# A nanobody against the strand and loop surface of streptococcal Veg

A lone tyrosine, set in a loop beside a leucine and near a patch of aliphatic strand residues, distinguished the modelled binding site on the Veg protein of Streptococcus. Several glutamates bordered this hydrophobic surface. All structures and binding effects described here were model predictions, and experiments might show otherwise.

Target sequence: MSDAFSDVAKMKEIKEGIRTHEGHIVELTLENGRKREKNKQGRIIEVYQSLFIVEFEDPNNTYVESYTYSDILTEKILIHYLD

Starting nanobody (VHH) sequence: QVQLVESGGGLVQAGGSLRLSCTASGYASSINRFAWYRQAPGKERELVAAISREGRATYADSVKGRFTISRDNTKNTVSLQMDSLKPEDTAVYYCNAIIVDFPRPPVDSFWGQGTQVTVSS

Modelled complex:
């Protein structure tokens, strides 16, 4: 169950999830020194083979961040699709 | 250092058309994504249309069928054809460009100064 085949299946699921949600709103929880309070919402605006890009809104600022699919697999980030 | 210069805004009567243009200078490679955003007074900025390097376009529901986004990769220019304009389309329109330096680069986002579009009833 939790072996090399499981990780391959999880990565396929992650990539397909991101690909099918291009243009959609997601919530990201980031692993850092204050991880639980770092939930932020953004829109997946570009999806590439090795990375995807999320656009975020702060008051008076719109910015982008790139993430890899490995960041999701290793739970460096947690993603929830909101729409 | 990328600079975005918008043009084509102005005053137009409802039902009319305008074409916005935006040229990116200071960067030799194609821009990964161009987009148009708009912001009306007292409202939040909203995405109007976006176009990928490969030409795949997306639109806000409120403008589908009336607006067409296009790009010229050799000139790094993005355009927004706005037909059947309505008073609710009145806003400042902003050009946005994204550059990605693969495989895991910093991602850069650049904004134009904005161009006013006013649609009179």
């Amino acid at each position: 169950m939790s072996d090399a085949f499981s990780d391959v299946a999880k990565m396929k699921e992650i990539k397909e999830g991101i690909r099918t949600h291009e243009g959609h709103i997601v919530e990201l929880t980031l692993e850092n020194g204050r991880k639980r309070e770092k939930n932020k919402q953004g829109r997946i605006i570009e999806v590439y083979q090795s990375l995807f890009i999320v656009e975020f809104e702060d008051p008076n600022n719109t910015y982008v961040e790139s993430y890899t699919y490995s960041d999701i697999l290793t739970e460096k980030i947690l993603i929830h699709y909101l729409d | 250092q990328v600079q975005l210069v918008e043009s084509g805004g102005g005053l137009v009567q409802a039902g009319g058309s305008l074409r916005l243009s935006c040229t990116a200078s200071g960067y030799a490679s194609s821009i990964n994504r161009f987009a148009w955003y708009r912001q009306a007074p007292g409202k939040e900025r909203e995405l109007v249309a976006a176009i990928s390097r490969e030409g795949r376009a997306t639109y806000a529901d409120s403008v589908k069928g009336r607006f067409t986004i296009s790009r010229d990769n050799t000139k790094n220019t993005v355009s927004l054809q706005m037909d059947s304009l309505k008073p609710e389309d009145t806003a400042v329109y902003y050009c946005n460009a994204i550059i990605v330096d693969f495989p895991r680069p910093p991602v850069d986002s650049f904004w134009g100064q904005g161009t006013q579009v006013t649609v009179s009833s």

Residues were numbered sequentially along each chain, without an antibody numbering scheme. In the starting model, the binder's CDR3 placed Val100 and Phe102 against target Tyr48 and Leu51, and Val107 against target Ile53, Val64 and Ser66. Arg33 of CDR1 lay on target Ile45 and formed a salt bridge with Glu46, while Arg56 of CDR2 paired with target Glu22. From the framework, Tyr37 hydrogen-bonded to target Glu55 and Trp111 rested on target Thr62.

In each round, a script mutated the binder, and the variant was compared with the working design, the best obtained up to that point.

## The acidic rim and neighbouring hydrophobic contacts

Round 1 combined Arg33Met with Val107Ile and was predicted to impair binding severely. Methionine could not reproduce the arginine's salt bridge to target Glu46, and isoleucine added bulk where Val107 met the target's strands. Either might have been responsible, as the variant could not be placed reliably on Veg.

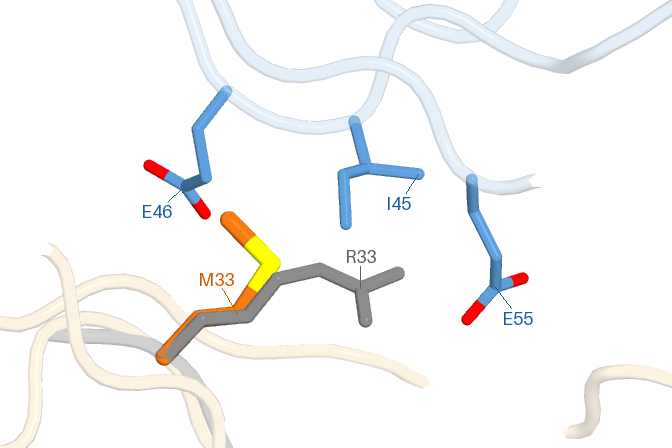
Arg33Met, overlaid on the earlier pose near target Ile45, Glu46 and Glu55, with the old side chain gray, the new one orange and target residues blue. Here and below, any dashes link polar atoms that lie close in one sampled model; the text follows the consensus of the predictions, so the two can differ.

Predicted affinity was lower in round 2, with Ser52Pro and Val100Leu. Ser52 of CDR2 had only grazed target Glu46, whereas Val100 had lain against target Tyr48 and Leu51. Proline restricts the backbone and leucine reaches farther than valine, but the uncertain binding geometry left their effects unresolved.

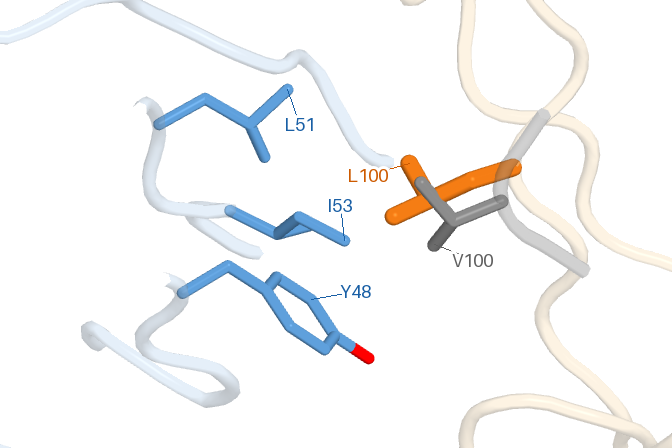
Val100Leu beside target Tyr48, Leu51 and Ile53.

In round 3, Ser52Ile and Arg56Phe were together predicted to be strongly deleterious, and no dependable complex emerged. Both put hydrophobic groups near target carboxylates, and phenylalanine gave up the salt bridge to Glu22, suggesting a poor match to this acidic edge. The starting sequence remained the working design.

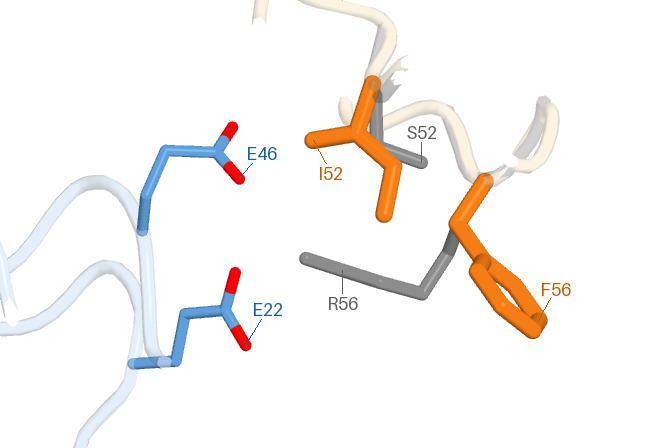
Ser52Ile and Arg56Phe, overlaid on the earlier pose near target Glu22 and Glu46.

## CDR3 along the target's strands

Round 4 introduced Ser30Asn and Pro106Thr, which were predicted to improve binding. Position 30 in CDR1 made no persistent target contact as either residue. Pro106 had made none either, but the threonine brushed target Ser66, while binder Pro105 gained contact with target Leu51 and Val107 with target Glu65. Removing a proline may have let CDR3 settle closer, although neither mutation was tested alone. Both entered the working design.

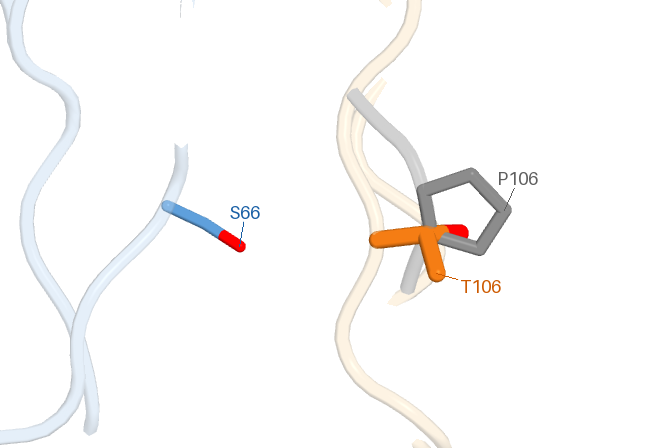
Pro106Thr beside target Ser66.

Ser109Lys, in round 5, was predicted to bind far more weakly. The small CDR3 serine had sat against target Val64, and with lysine the model found no convincing arrangement. A long, charged side chain was probably hard to accommodate against this nonpolar residue.

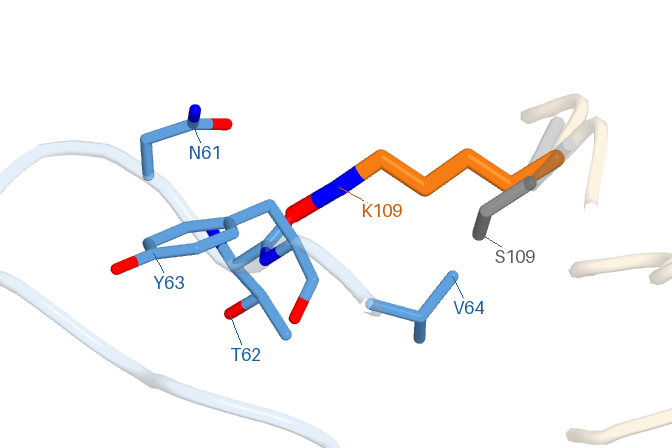
Ser109Lys near target Asn61, Thr62, Tyr63 and Val64.

With Val100Trp and Val107Thr in round 6, predicted affinity fell sharply. Val100 had been touching target Leu51, and Val107 had spanned target Ile53 and Val64 through Ser66. The variant's placement was uncertain, but a bulky indole at the first position or a hydroxyl in the hydrophobic contact of the second could each have been costly.

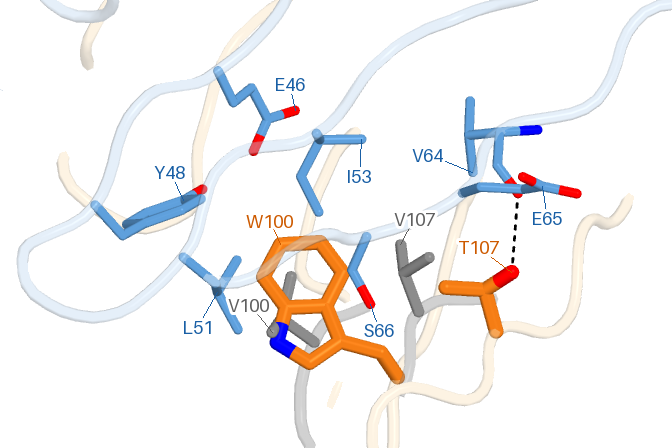
Val100Trp and Val107Thr among target residues including Tyr48, Leu51, Ile53 and Val64.

## The region around target Ile45 and Glu46

Round 7 paired Arg33Asn with Pro105Ile and was predicted to be highly deleterious, leaving the complex poorly defined. Asparagine lacked the charge and reach with which arginine had engaged target Ile45 and Glu46. Isoleucine removed the ring that had rested on target Leu51, so the loss could not be assigned to one position.

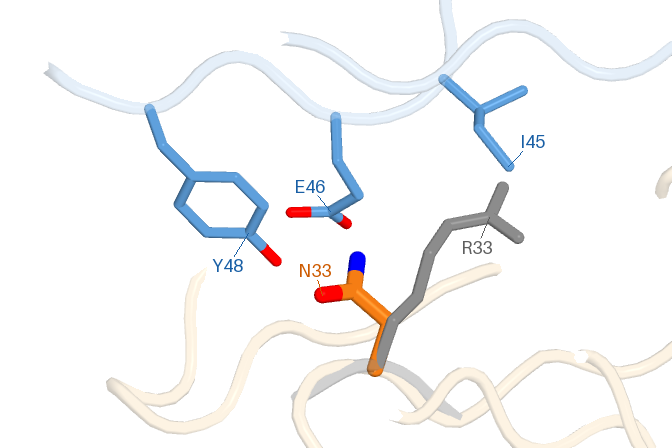
Arg33Asn, overlaid on the earlier pose near target Ile45, Glu46 and Tyr48.

Ile98Tyr, the sole mutation of round 8, was predicted to impair binding greatly. The CDR3 isoleucine had made only glancing contact with target Ile45 and Val64. Tyrosine yielded no trustworthy binding mode, perhaps because its rigid ring and polar tip did not fit between these aliphatic residues.

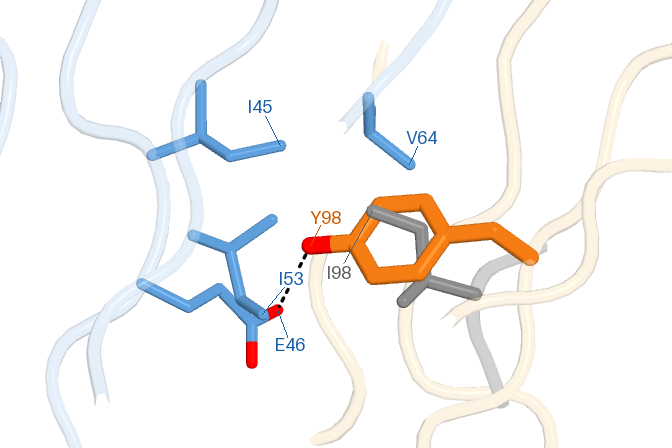
Ile98Tyr near target Ile45, Glu46, Ile53 and Val64.

Round 9 tested Ile98Leu, and this variant was predicted to bind more tightly. Leucine nestled against target Ile45, Glu46, Ile53 and Val64. Binder Val100 shifted from target Leu51 to Ile53, and Arg33 lost its salt bridge to target Glu46. Leucine has the volume of isoleucine but branches farther from the backbone, so shape apparently let it fill a space that isoleucine underused and tyrosine overfilled. Leu98 was carried forward.

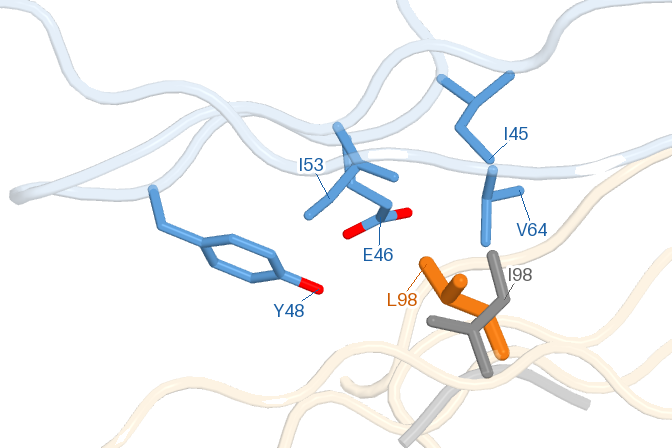
Ile98Leu among target Ile45, Glu46, Tyr48, Ile53 and Val64.

Predicted affinity was much lower for Arg33Trp in round 10, and the binder had no well-defined position. Arg33 had still lain along target Ile45 and Glu46 without its salt bridge, so that bond alone could not explain the result. A slender, flexible, positively charged side chain seemed to suit this site, a reading consistent with the methionine and asparagine variants.

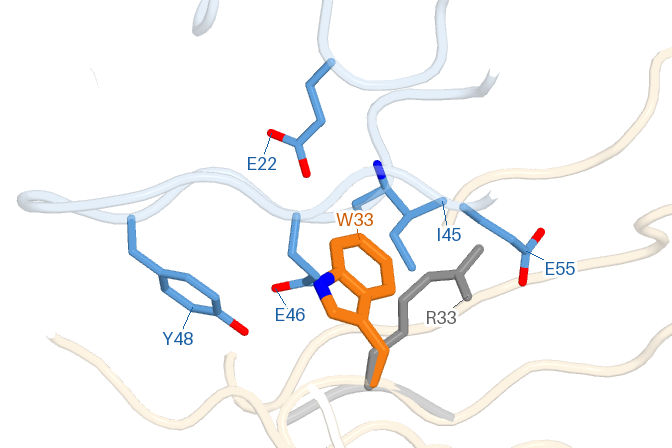
Arg33Trp, overlaid on the earlier pose near target residues including Ile45, Glu46 and Tyr48.

## CDR3 at the Tyr48 and Leu51 loop

In round 11, Phe102Trp was predicted to be neutral. Tryptophan covered target Tyr48 and Leu51 as phenylalanine had, suggesting room for either aromatic ring. Binder Arg33 gained a hydrogen bond to the backbone of target Ile45, while Val100 lost contact with target Ile53. The working design kept Phe102.

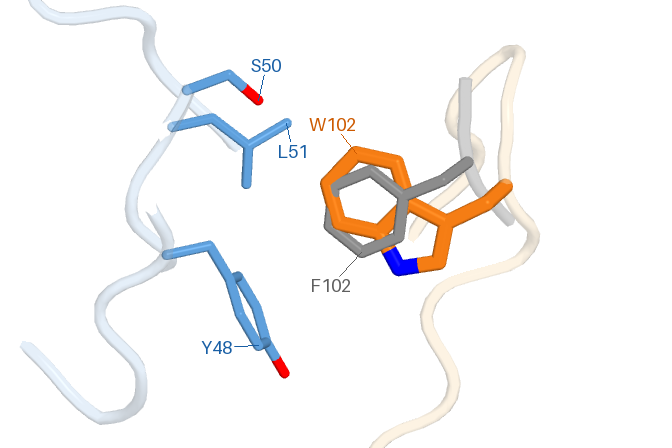
Phe102Trp beside target Tyr48, Ser50 and Leu51.

Val100Ser and Pro105Val followed in round 12 and were predicted to weaken binding substantially. Serine withdrew nonpolar surface from target Tyr48 and Ile53, and valine replaced the proline lying on target Leu51. With no reliable model of the complex, their contributions could not be separated.

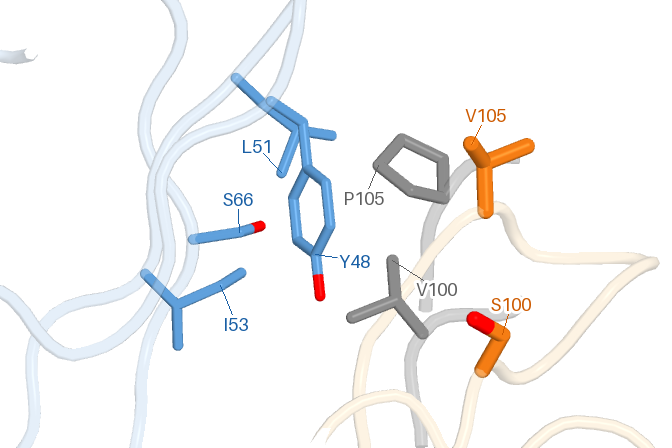
Val100Ser and Pro105Val, overlaid on the earlier pose near target Tyr48, Leu51, Ile53 and Ser66.

Round 13 brought Ala28Ser and Pro105His, a pair predicted to be beneficial. Position 28 in CDR1 had no lasting target contact before or after. His105 kept the contact with target Leu51, reached Thr68 and formed a backbone hydrogen bond to Ser66. Elsewhere, binder Arg33 regained its salt bridge and Val100 moved from target Ile53 back to Leu51, while Leu98 lost contact with target Glu46 and Ser109 with target Val64.

Replacing proline frees a backbone amide, but isoleucine and valine had done so too, albeit alongside other mutations. Histidine's flat, polar ring may therefore have mattered, though a contribution from Ser28 could not be excluded. Both mutations joined the working design.

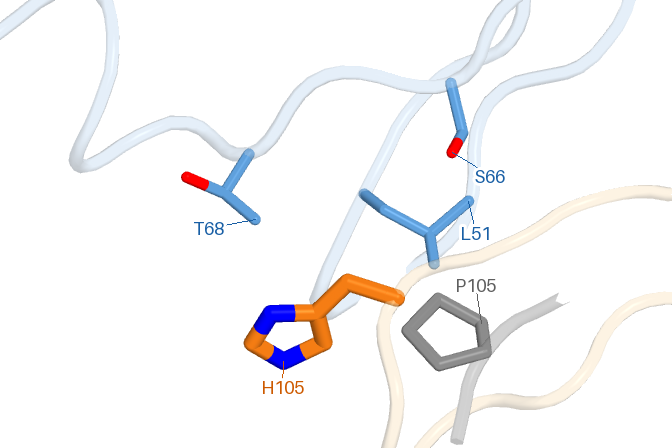
Pro105His beside target Leu51, Ser66 and Thr68.

## The binder's periphery and the strand contact

Ile99Thr left predicted affinity essentially unchanged in round 14 and was not adopted. Although it lay between Leu98 and Val100 in CDR3, neither residue at this position engaged the target steadily, which probably explained the tolerance of a polar group.

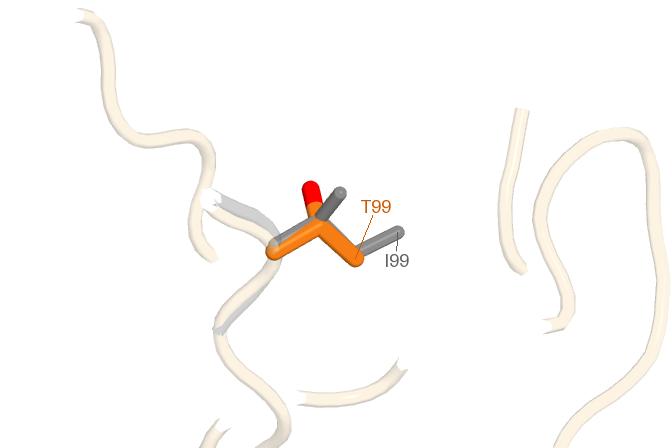
Ile99Thr, with no target residue close enough to be drawn.

In round 15, Ser29Gly and Arg53Leu were predicted to be neutral together. These binder positions, in CDR1 and CDR2 respectively, made no sustained contact in either form. Added flexibility and a lost charge appeared to matter little there, and neither mutation was kept.

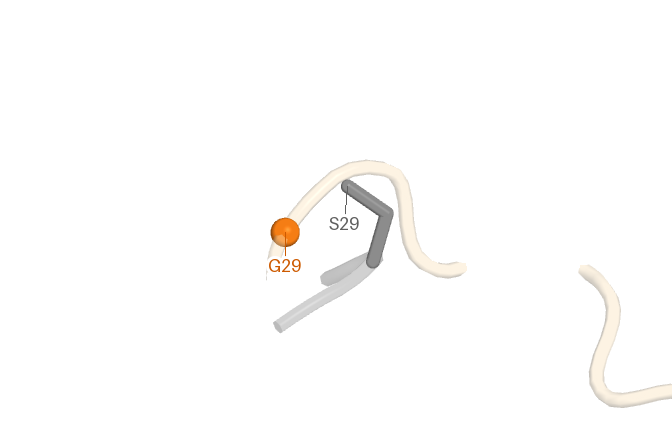
Ser29Gly, with no target residue near enough to be shown.

Round 16 combined Ala57Lys in CDR2 with Ile99Thr and had no appreciable effect on predicted binding. The lysine found no steady partner among the target's glutamates, and position 99 again stayed disengaged. The working design was unchanged.

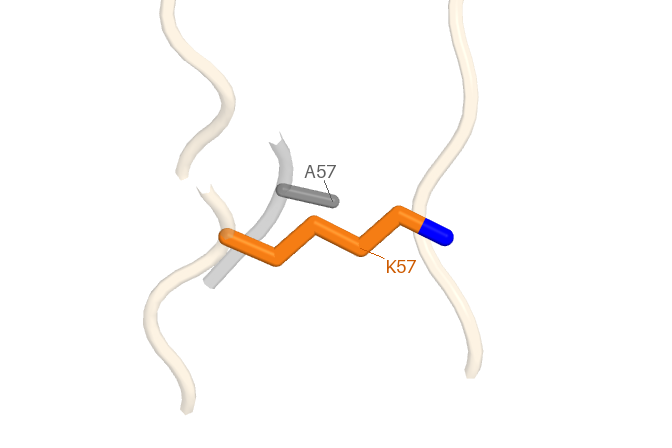
Ala57Lys, with no target residue within drawing range.

Val107Tyr, in round 17, was predicted to bind much more weakly. Valine had fitted against target Ile53, Val64, Glu65 and Ser66, whereas the tyrosine variant could not be positioned with confidence. Together with the paired isoleucine and threonine variants, this suggested a snug site suited to a small hydrophobic side chain.

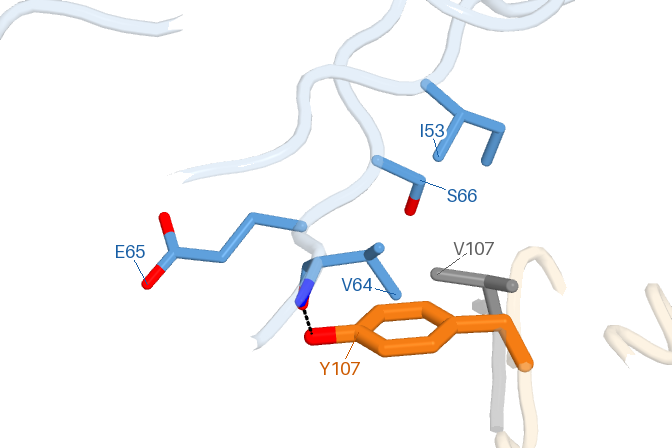
Val107Tyr against target Ile53, Val64, Glu65 and Ser66.

Predicted affinity stayed about level in round 18, with binder mutations Arg53Leu and Ile99Thr. As before, neither position held a persistent contact with Veg in its old or new form, and the pair was set aside.

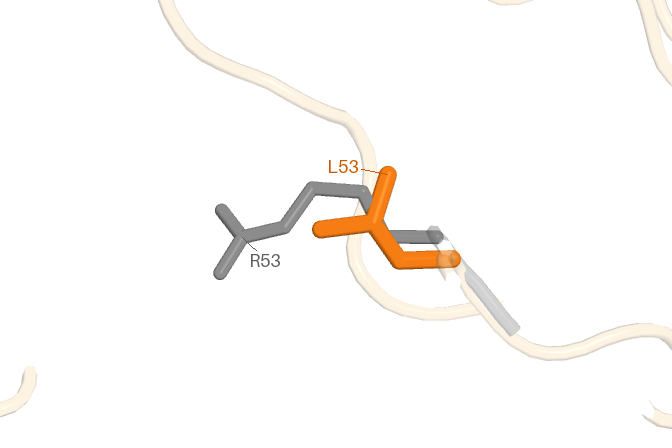
Arg53Leu, with no target residue close enough to appear.

## The resulting interface

The best design was that of round 13, carrying Ala28Ser, Ser30Asn, Ile98Leu, Pro105His and Pro106Thr. Its interface was modelled with confidence, and it was predicted to bind far more tightly than the starting nanobody.

Final sequence: QVQLVESGGGLVQAGGSLRLSCTASGYSSNINRFAWYRQAPGKERELVAAISREGRATYADSVKGRFTISRDNTKNTVSLQMDSLKPEDTAVYYCNALIVDFPRHTVDSFWGQGTQVTVSS

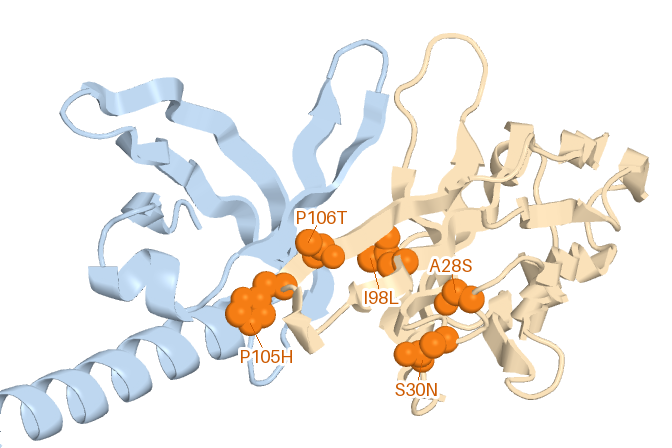
The whole final complex, with the target pale blue, the binder pale orange and side chains that differ from the start as orange spheres.

The predictions favored closely fitted aliphatic side chains on the target's strands, with binder Leu98 against Ile53 and Val64, and Val107 against Ile53 and Val64 through Ser66. At the target's Tyr48 and Leu51 loop, they favored valine at binder position 100, although its alternatives were tested only in pairs, and accepted phenylalanine or tryptophan at 102. The preferred design also had His105 bridging target Leu51, Ser66 and Thr68.

Around the rim, the models favored retaining binder Arg33 opposite target Glu46 and, on weaker evidence, Arg56 opposite Glu22. Framework Tyr37 and Trp111 kept their contacts with target Glu55 and Thr62 but were never varied. Mutations at binder positions 29, 53, 57 and 99 offered no predicted gain. The predictions argued most directly against large aromatic residues at binder positions 33, 98 and 107, and against lysine at 109.